Client: What does the starting design look like, and how does it sit? The target is an SH3 domain-containing protein from Actinomadura, possibly just one domain of it, and the binder is a nanobody, numbered sequentially along its chain.

Target: MKGLLQAATAGTAMVAAVPFYALTESSASAQPAGPVSAPVAVSAQGRVHAPMPLRVREKANRLSQTYRRLPDGTSVPLRCSVTGQRIYGDRTWYRLATAQREYVAAHYVTVTSGTVPHC

Starting nanobody: EVQLVESGGGLVQPGGSLRLSCAASGYTGSPYTMGWYRQAPGKGREFVAAILLSGSAYYADSVKGRFTISRDNSKNTVYLQMNSLRAEDTAVYYCAAFLTKYKPYKYWGQGTQVTVSS

Predicted starting complex, target first:
């Protein structure tokens, strides 16, 4: 069970960098908010512009495992950037602001807000 | 200059079907990707389906199993067969094409209205 595209069904501000609701486990009530993961810091938002579904990769290269594919137009939360395999002249890869180590080739992502720092 | 012209939109009842067409002109090759996006009133444009030169097709989750994309490369035309239409499918449907896999920008059509209403 990992179709985490169902994350849209969580329906809470858990995507926010600093949720003040019952999402955080900092509450003195001492109960973690069930299976909800802690928010990952989001430095920027990007949008996919790709002629084929953009692969989300384990490492910043074309040889590593593909976790999933993102259709053109998908908004993605960006954490930081690294230098990786060159994709059409661009060695920049973005690490996604998700719980796992996930990377996309920056060639196919436009930053729509914020600034992407180096990792 | 590349032009994309959509046709086939209209008014249908829920559960009905429509077939959209989009012809690309002004390009001597076959576009690498052709696809469909839609925009409902007050909402952003969202991906619906795309098809590559290879014939590989991709769909938004909301339309899988109901919509089928196909293409005829001899006519540079893409089709969207829309079955089991629902009110939430009401939108302007836009054709789009990526000419190559290297350039990450699209050409757009003018749109065709699809309205699903009792």
């Amino acid at each position: 069970m990992k179709g985490l595209l169902q994350a849209a069904t969580a329906g809470t501000a858990m995507v926010a960098a600093v949720p003040f609701y019952a999402l955080t486990e900092s509450s003195a009530s001492a109960q973690p908010a069930g299976p909800v993961s802690a928010p990952v810091a989001v430095s920027a938002q990007g949008r996919v512009h790709a002629p084929m579904p953009l692969r989300v990769r384990e490492k910043a290269n074309r040889l590593s495992q593909t976790y999933r594919r993102l259709p053109d137009g998908t908004s993605v939360p960006l954490r930081c950037s690294v230098t990786g395999q060159r994709i059409y002249g661009d060695r920049t890869w973005y690490r996604l602001a998700t719980a796992q180590r996930e990377y996309v080739a920056a060639h196919y992502v436009t930053v729509t807000s914020g600034t992407v720092p180096h990792c | 200059e590349v032009q994309l012209v959509e046709s086939g939109g209209g008014l249908v009842q829920p559960g009905g079907s429509l077939r959209l067409s989009c012809a690309a002109s002004g390009y001597t090759g076959s576009p690498y990707t052709m696809g469909w996006y839609r925009q409902a009133p007050g909402k952003g444009r969202e991906f619906v389906a795309a098809i590559l030169l290879s014939g590989s097709a991709y769909y938004a989750d909301s339309v899988k199993g109901r919509f089928t994309i196909s293409r005829d490369n001899s006519k540079n035309t893409v089709y969207l067969q829309m079955n089991s239409l629902r009110a939430e499918d009401t939108a302007v449907y836009y054709c789009a094409a990526f000419l190559t896999k290297y350039k990450p920008y699209k050409y757009w059509g003018q749109g065709t209205q699809v309205t699903v209403s009792s």

Consultant: It sits on the target's loops. In CDR1, Tyr32 packs against target Pro51 and Met52, while Thr33 touches Pro51 and hydrogen-bonds to its backbone. CDR2's Leu52 and Tyr58 meet target Met52 and Pro53 respectively. Framework Phe47 rests on target Pro71, and Tyr37 hydrogen-bonds to target Asp72. CDR3 reaches from that aspartate to target His49, Tyr88, His107 and Tyr108. All structures and binding effects here are computed, and none has been tested experimentally.

Client: What does Leu52Phe+Tyr58Glu do?

Consultant: It is predicted to impair binding severely. No reliable pose emerges, leaving the CDR2 contacts with target Met52 and Pro53 in doubt. A charged glutamate may suit that nonpolar patch poorly, or phenylalanine may crowd it.

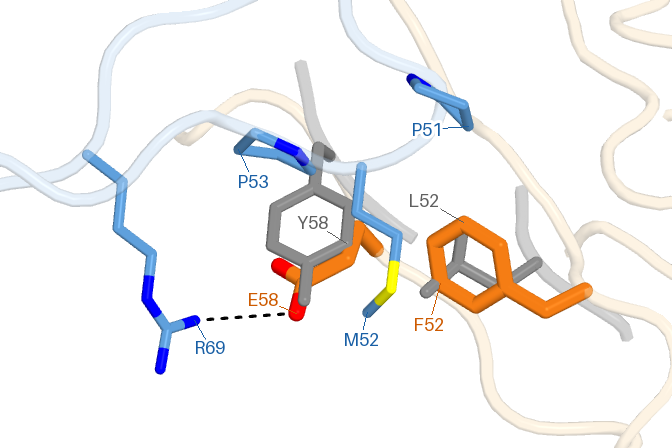
Leu52Phe+Tyr58Glu near target Pro51, Met52, Pro53 and Arg69, with old side chains gray, new ones orange and target residues blue. Dashes in these pictures mark polar contacts in a single prediction; the text follows the consensus of the predictions, so the two can differ.

Client: And Leu52Trp+Lys106Asn?

Consultant: Affinity is expected to fall sharply, with no dependable pose. Tryptophan is much bulkier than the leucine against target Met52, and neutral asparagine cannot keep CDR3 Lys106's salt bridge to target Asp72. Either could be responsible.

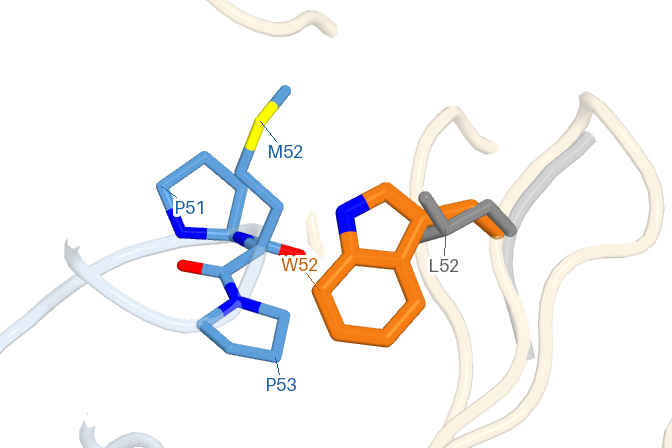
Leu52Trp overlaid on the earlier pose, near target Pro51, Met52 and Pro53.

Client: What about Tyr32Gln+Thr33Arg in CDR1?

Consultant: The pair is predicted to impair binding greatly, and the placement becomes uncertain. It removes both the ring over target Pro51 and Met52 and the small residue hydrogen-bonding to Pro51. Long polar side chains may fit badly there.

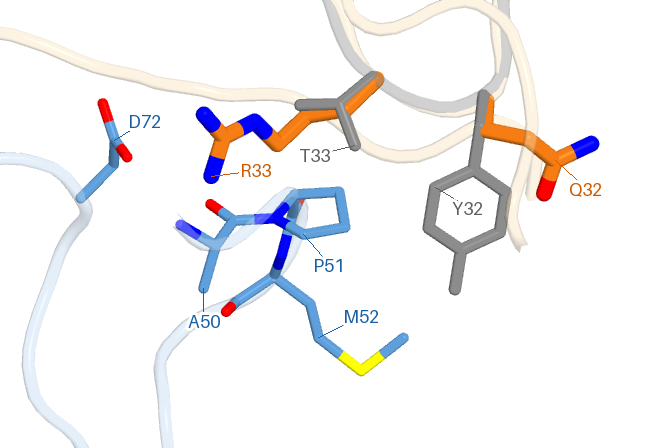
Tyr32Gln+Thr33Arg overlaid on the earlier pose, near target Pro51, Met52 and Asp72.

Client: How does Phe98Ser+Tyr102Thr in CDR3 fare?

Consultant: It is expected to reduce affinity markedly, leaving no convincing pose. Phe98 lies against target His49, Ala50, Pro51 and Asp72, a surface serine is probably too small to cover. Tyr102's ring against target Tyr88 disappears too.

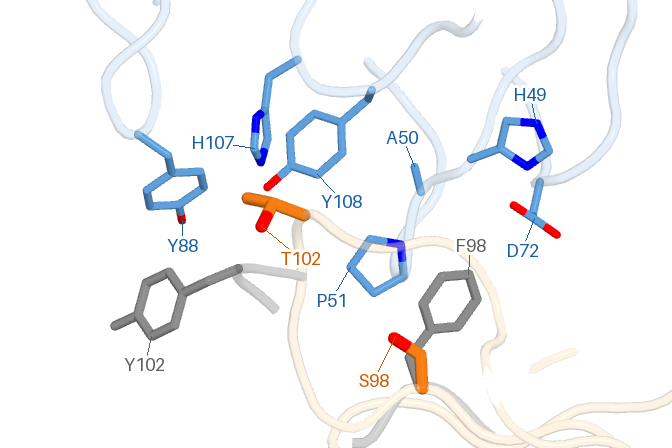
Phe98Ser+Tyr102Thr overlaid on the earlier pose, near target His49, Pro51, Asp72 and Tyr88.

Client: And Tyr102Asn+Pro104Ser?

Consultant: This is predicted to improve binding, and becomes the incumbent. Asn102 gives up tyrosine's contacts with target Tyr88 and His107 and only grazes Pro51. Ser104 keeps no steady contact, whereas proline met target His49 and Tyr108.

The pose shifts, however. Binder Lys103 now packs against target Pro51 and His107 and hydrogen-bonds to the His107 backbone. Binder Lys101 loses its backbone hydrogen bond to target Tyr108, and Lys106 its packing against Asp72. Removing a rigid proline may let CDR3 settle differently, but neither change is isolated.

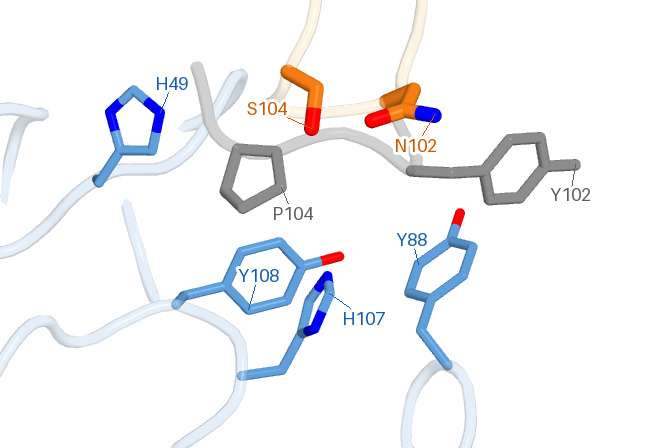
Tyr102Asn+Pro104Ser near target His49, Tyr88, His107 and Tyr108.

Client: On that background, what does Tyr32Asp+Thr100Asn do?

Consultant: A steep drop in affinity is expected, without a trustworthy pose. CDR3's Thr100 only brushes target Pro51, so the likelier cause is a short, charged aspartate replacing the ring over Pro51 and Met52.

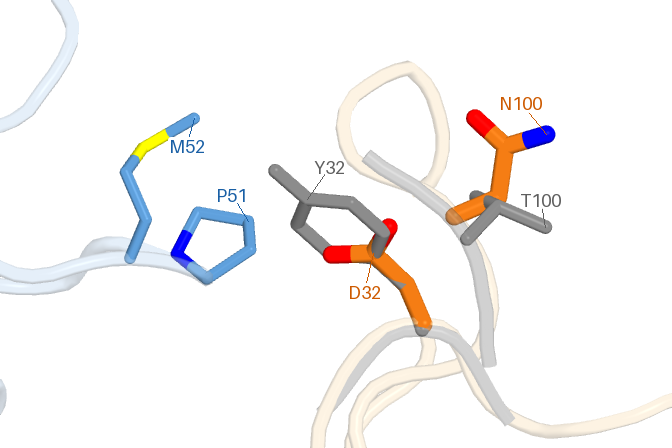
Tyr32Asp+Thr100Asn overlaid on the earlier pose, near target Pro51 and Met52.

Client: And Tyr32Ser+Thr100Asn?

Consultant: It too is predicted to impair binding severely and leave the pose unresolved. Serine is neutral, so charge alone seems not to explain the previous result. Both designs lose the ring, but both also carry Asn100.

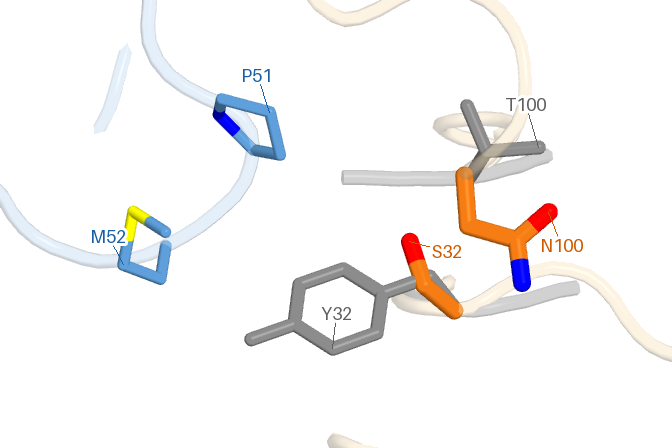
Tyr32Ser+Thr100Asn overlaid on the earlier pose, near target Pro51 and Met52.

Client: What about Tyr32Pro+Tyr58Phe?

Consultant: The prediction is greatly impaired binding, with no settled placement. Phenylalanine retains a ring that could meet target Pro53. Proline is the more drastic change, removing CDR1's aromatic contact and constraining its backbone.

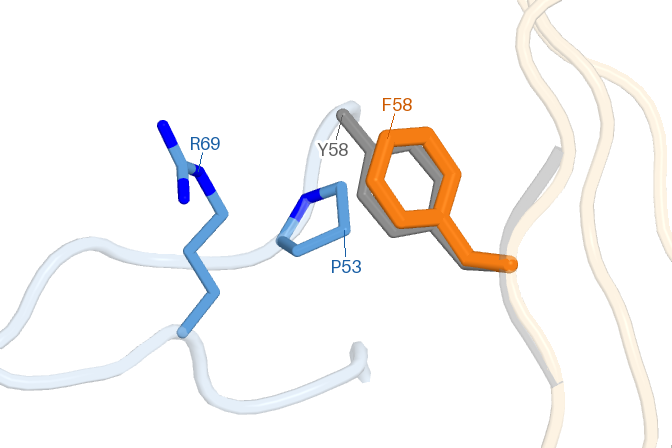
Tyr58Phe overlaid on the earlier pose, near target Pro53 and Arg69.

Client: How about Tyr32Ala+Lys103Arg?

Consultant: This is expected to reduce affinity sharply, and no credible pose remains. Alanine offers target Pro51 and Met52 little surface. Arginine preserves Lys103's charge, but its broader tip may fit differently among target His49, Pro51 and His107.

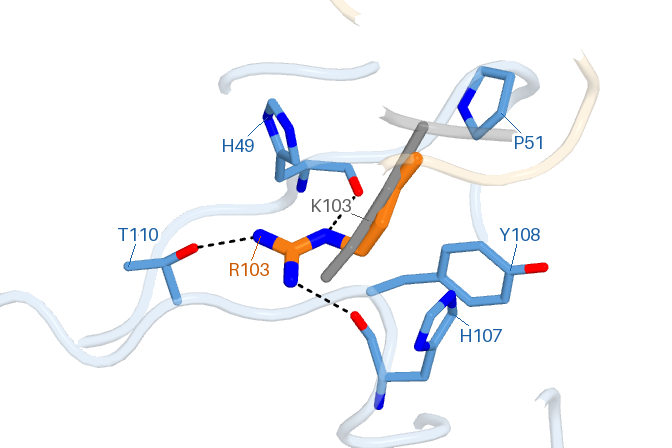
Lys103Arg near target His49, Pro51, His107 and Tyr108.

Client: And Tyr32Leu+Phe98Leu?

Consultant: Binding is predicted to be heavily impaired, with the pose uncertain. Both rings that meet target Pro51 become branched side chains, so hydrophobicity alone appears insufficient for at least one position.

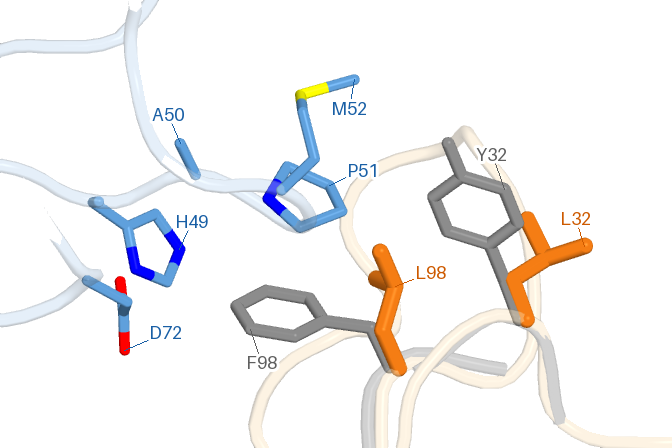
Tyr32Leu+Phe98Leu overlaid on the earlier pose, near target His49, Pro51 and Met52.

Client: What happens with Thr33Val+Tyr58Leu?

Consultant: Expect a large reduction in affinity, again without a reliable pose. Valine resembles threonine in shape but lacks a hydroxyl to offer the target's Pro51 backbone. Leucine also removes the flat face against target Pro53.

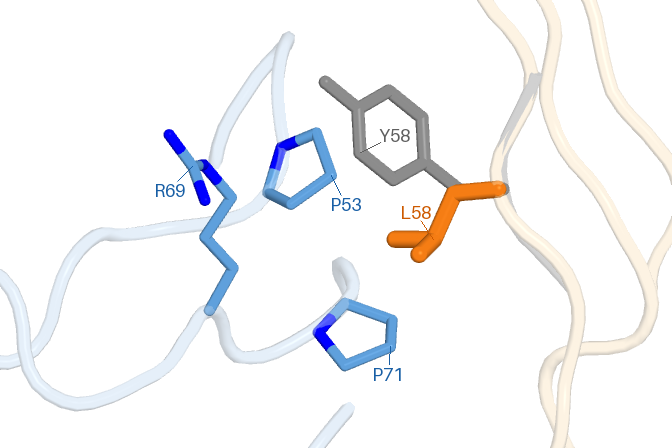
Tyr58Leu overlaid on the earlier pose, near target Pro53, Arg69 and Pro71.

Client: And Tyr58Trp+Lys103Ile?

Consultant: The pair is expected to enhance affinity, and becomes the incumbent. Trp58 covers target Met52 as well as Pro53. Ile103 keeps the backbone hydrogen bond to target His49 and the packing against His49 and His107. It gains target Tyr108, while losing Pro51 and the hydrogen bond to His107. Better nonpolar packing plausibly explains the gain, though each change's share is unknown.

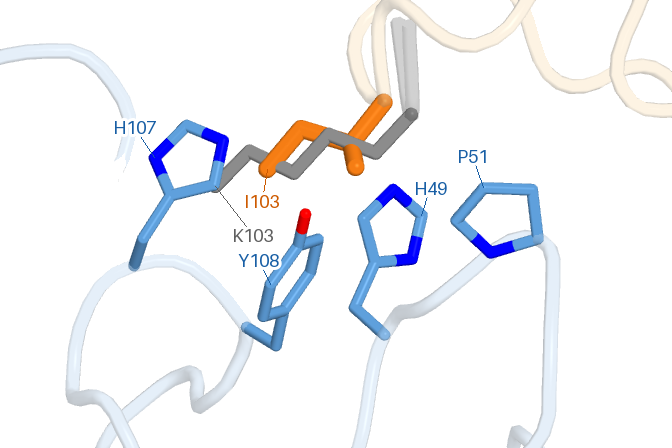
Lys103Ile near target His49, Pro51, His107 and Tyr108.

Client: From there, what does Leu52Ala+Trp58Phe do?

Consultant: It is predicted to impair binding greatly. Yet Ala52 still touches target Met52, and Phe58 keeps Met52 and Pro53 while adding Arg69. Binder Ile103 loses target His107. These contacts hardly explain so large a decline, although smaller side chains may pack less snugly.

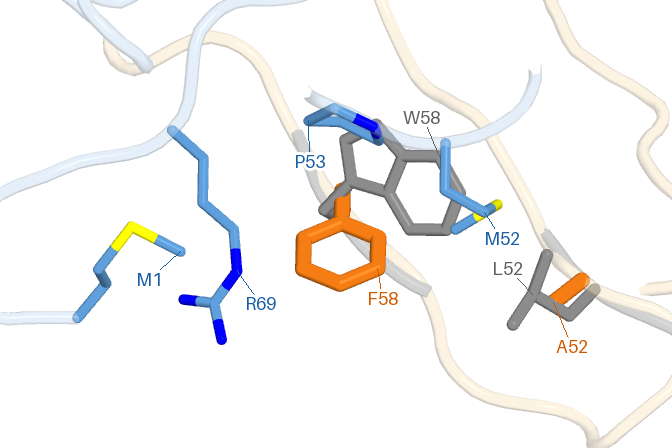
Leu52Ala+Trp58Phe near target Met52, Pro53 and Arg69, with the old binder laid onto the new pose.

Client: What about Phe98Leu+Ile103Leu?

Consultant: Affinity is expected to drop substantially, with no dependable placement. Both binder positions meet target His49. The changes stay hydrophobic, so the lost ring or the shifted branch point may matter.

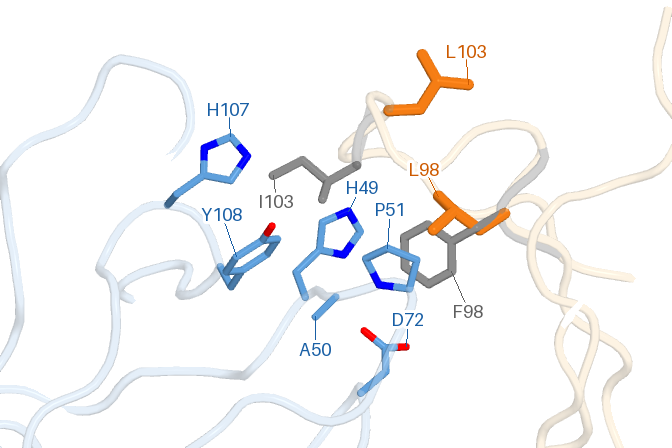
Phe98Leu+Ile103Leu overlaid on the earlier pose, near target His49, Pro51, His107 and Tyr108.

Client: And Tyr32Asn+Phe98Ser?

Consultant: Severely impaired binding is predicted, and the pose is unresolved. Small polar residues replace both rings at target Pro51, probably leaving its nonpolar surface poorly covered.

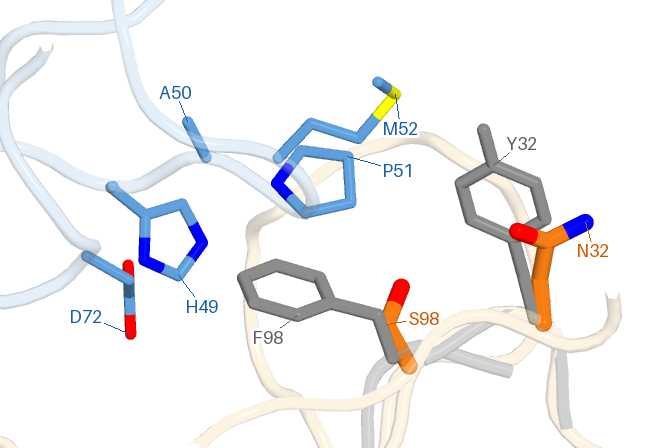
Tyr32Asn+Phe98Ser overlaid on the earlier pose, near target His49, Pro51 and Met52.

Client: How does Gly55Arg+Ile103Arg fare?

Consultant: It is expected to reduce affinity. CDR2 position 55 has no steady target contact before or after. Arg103 still packs against target His49, His107 and Tyr108, but loses the backbone hydrogen bond to His49, and binder Tyr37 stops packing against target Asp72. Binder Asn102 gains contact with target Tyr88 and a hydrogen bond to His107, apparently too little to compensate.

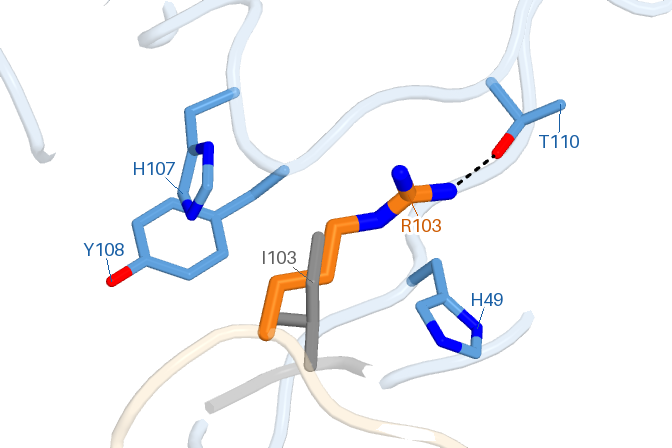
Ile103Arg near target His49, His107 and Tyr108, with the old binder laid onto the new pose.

Client: What about Tyr32Glu+Phe98His?

Consultant: This is predicted to impair binding severely, leaving no convincing pose. Histidine keeps a ring at the target's His49 and Pro51, but a smaller, more polar one. Glutamate brings charge toward nonpolar target Met52.

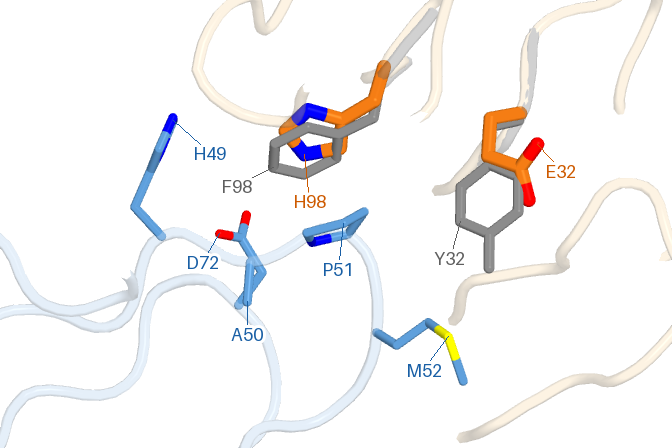
Tyr32Glu+Phe98His overlaid on the earlier pose, near target His49, Pro51 and Met52.

Client: And Phe98Thr+Thr100Asn?

Consultant: A large loss of affinity is expected, with the placement uncertain. Tyr32 is intact and Thr100 only skims target Pro51, which points toward the loss of Phe98's broad packing, without clearing Asn100.

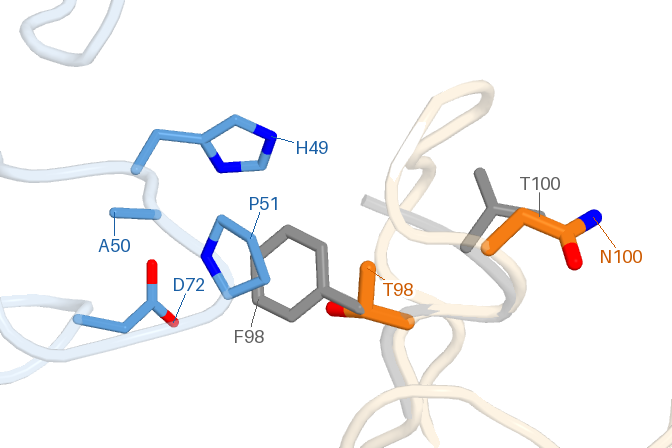
Phe98Thr+Thr100Asn overlaid on the earlier pose, near target His49, Ala50, Pro51 and Asp72.

Client: What does Thr33Arg+Ile103Lys do?

Consultant: It is predicted to impair binding greatly, and no reliable pose emerges. Lys103 is accommodated in earlier designs, so suspicion falls on bulky arginine replacing the threonine that hydrogen-bonds to target Pro51.

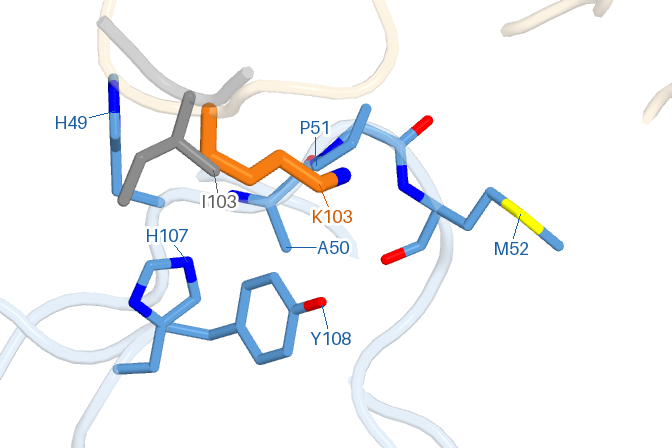
Thr33Arg+Ile103Lys overlaid on the earlier pose, near target His49, Pro51, His107 and Tyr108.

Client: Which design is best overall?

Consultant: The incumbent, carrying Tyr58Trp+Tyr102Asn+Lys103Ile+Pro104Ser. It is predicted to improve binding greatly over the start, although its modeled interface is only moderately confident.

Final nanobody: EVQLVESGGGLVQPGGSLRLSCAASGYTGSPYTMGWYRQAPGKGREFVAAILLSGSAWYADSVKGRFTISRDNSKNTVYLQMNSLRAEDTAVYYCAAFLTKNISYKYWGQGTQVTVSS

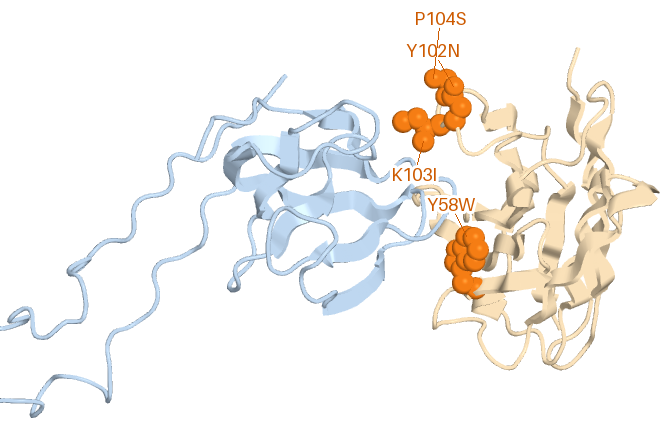
The final complex, target pale blue and binder pale orange, with side chains that differ from the start as orange spheres.

Client: So what does this target want from a binder?

Consultant: The predictions favor broad packing over the target's His49 to Pro53 stretch. That means aromatic rings at binder positions 32 and 98, a small hydrogen-bonding threonine at 33, leucine at 52 and tryptophan at 58. They also favor isoleucine at 103 against target His49, His107 and Tyr108, flanked by small polar residues. The best design retains Tyr37's hydrogen bond and Lys106's salt bridge to target Asp72, plus Phe47 against target Pro71.

Because every change comes in a pair, these preferences are inferences. They argue against replacing Tyr32 or Phe98 with smaller or polar residues, resizing Leu52, or putting arginine at 33 or 103.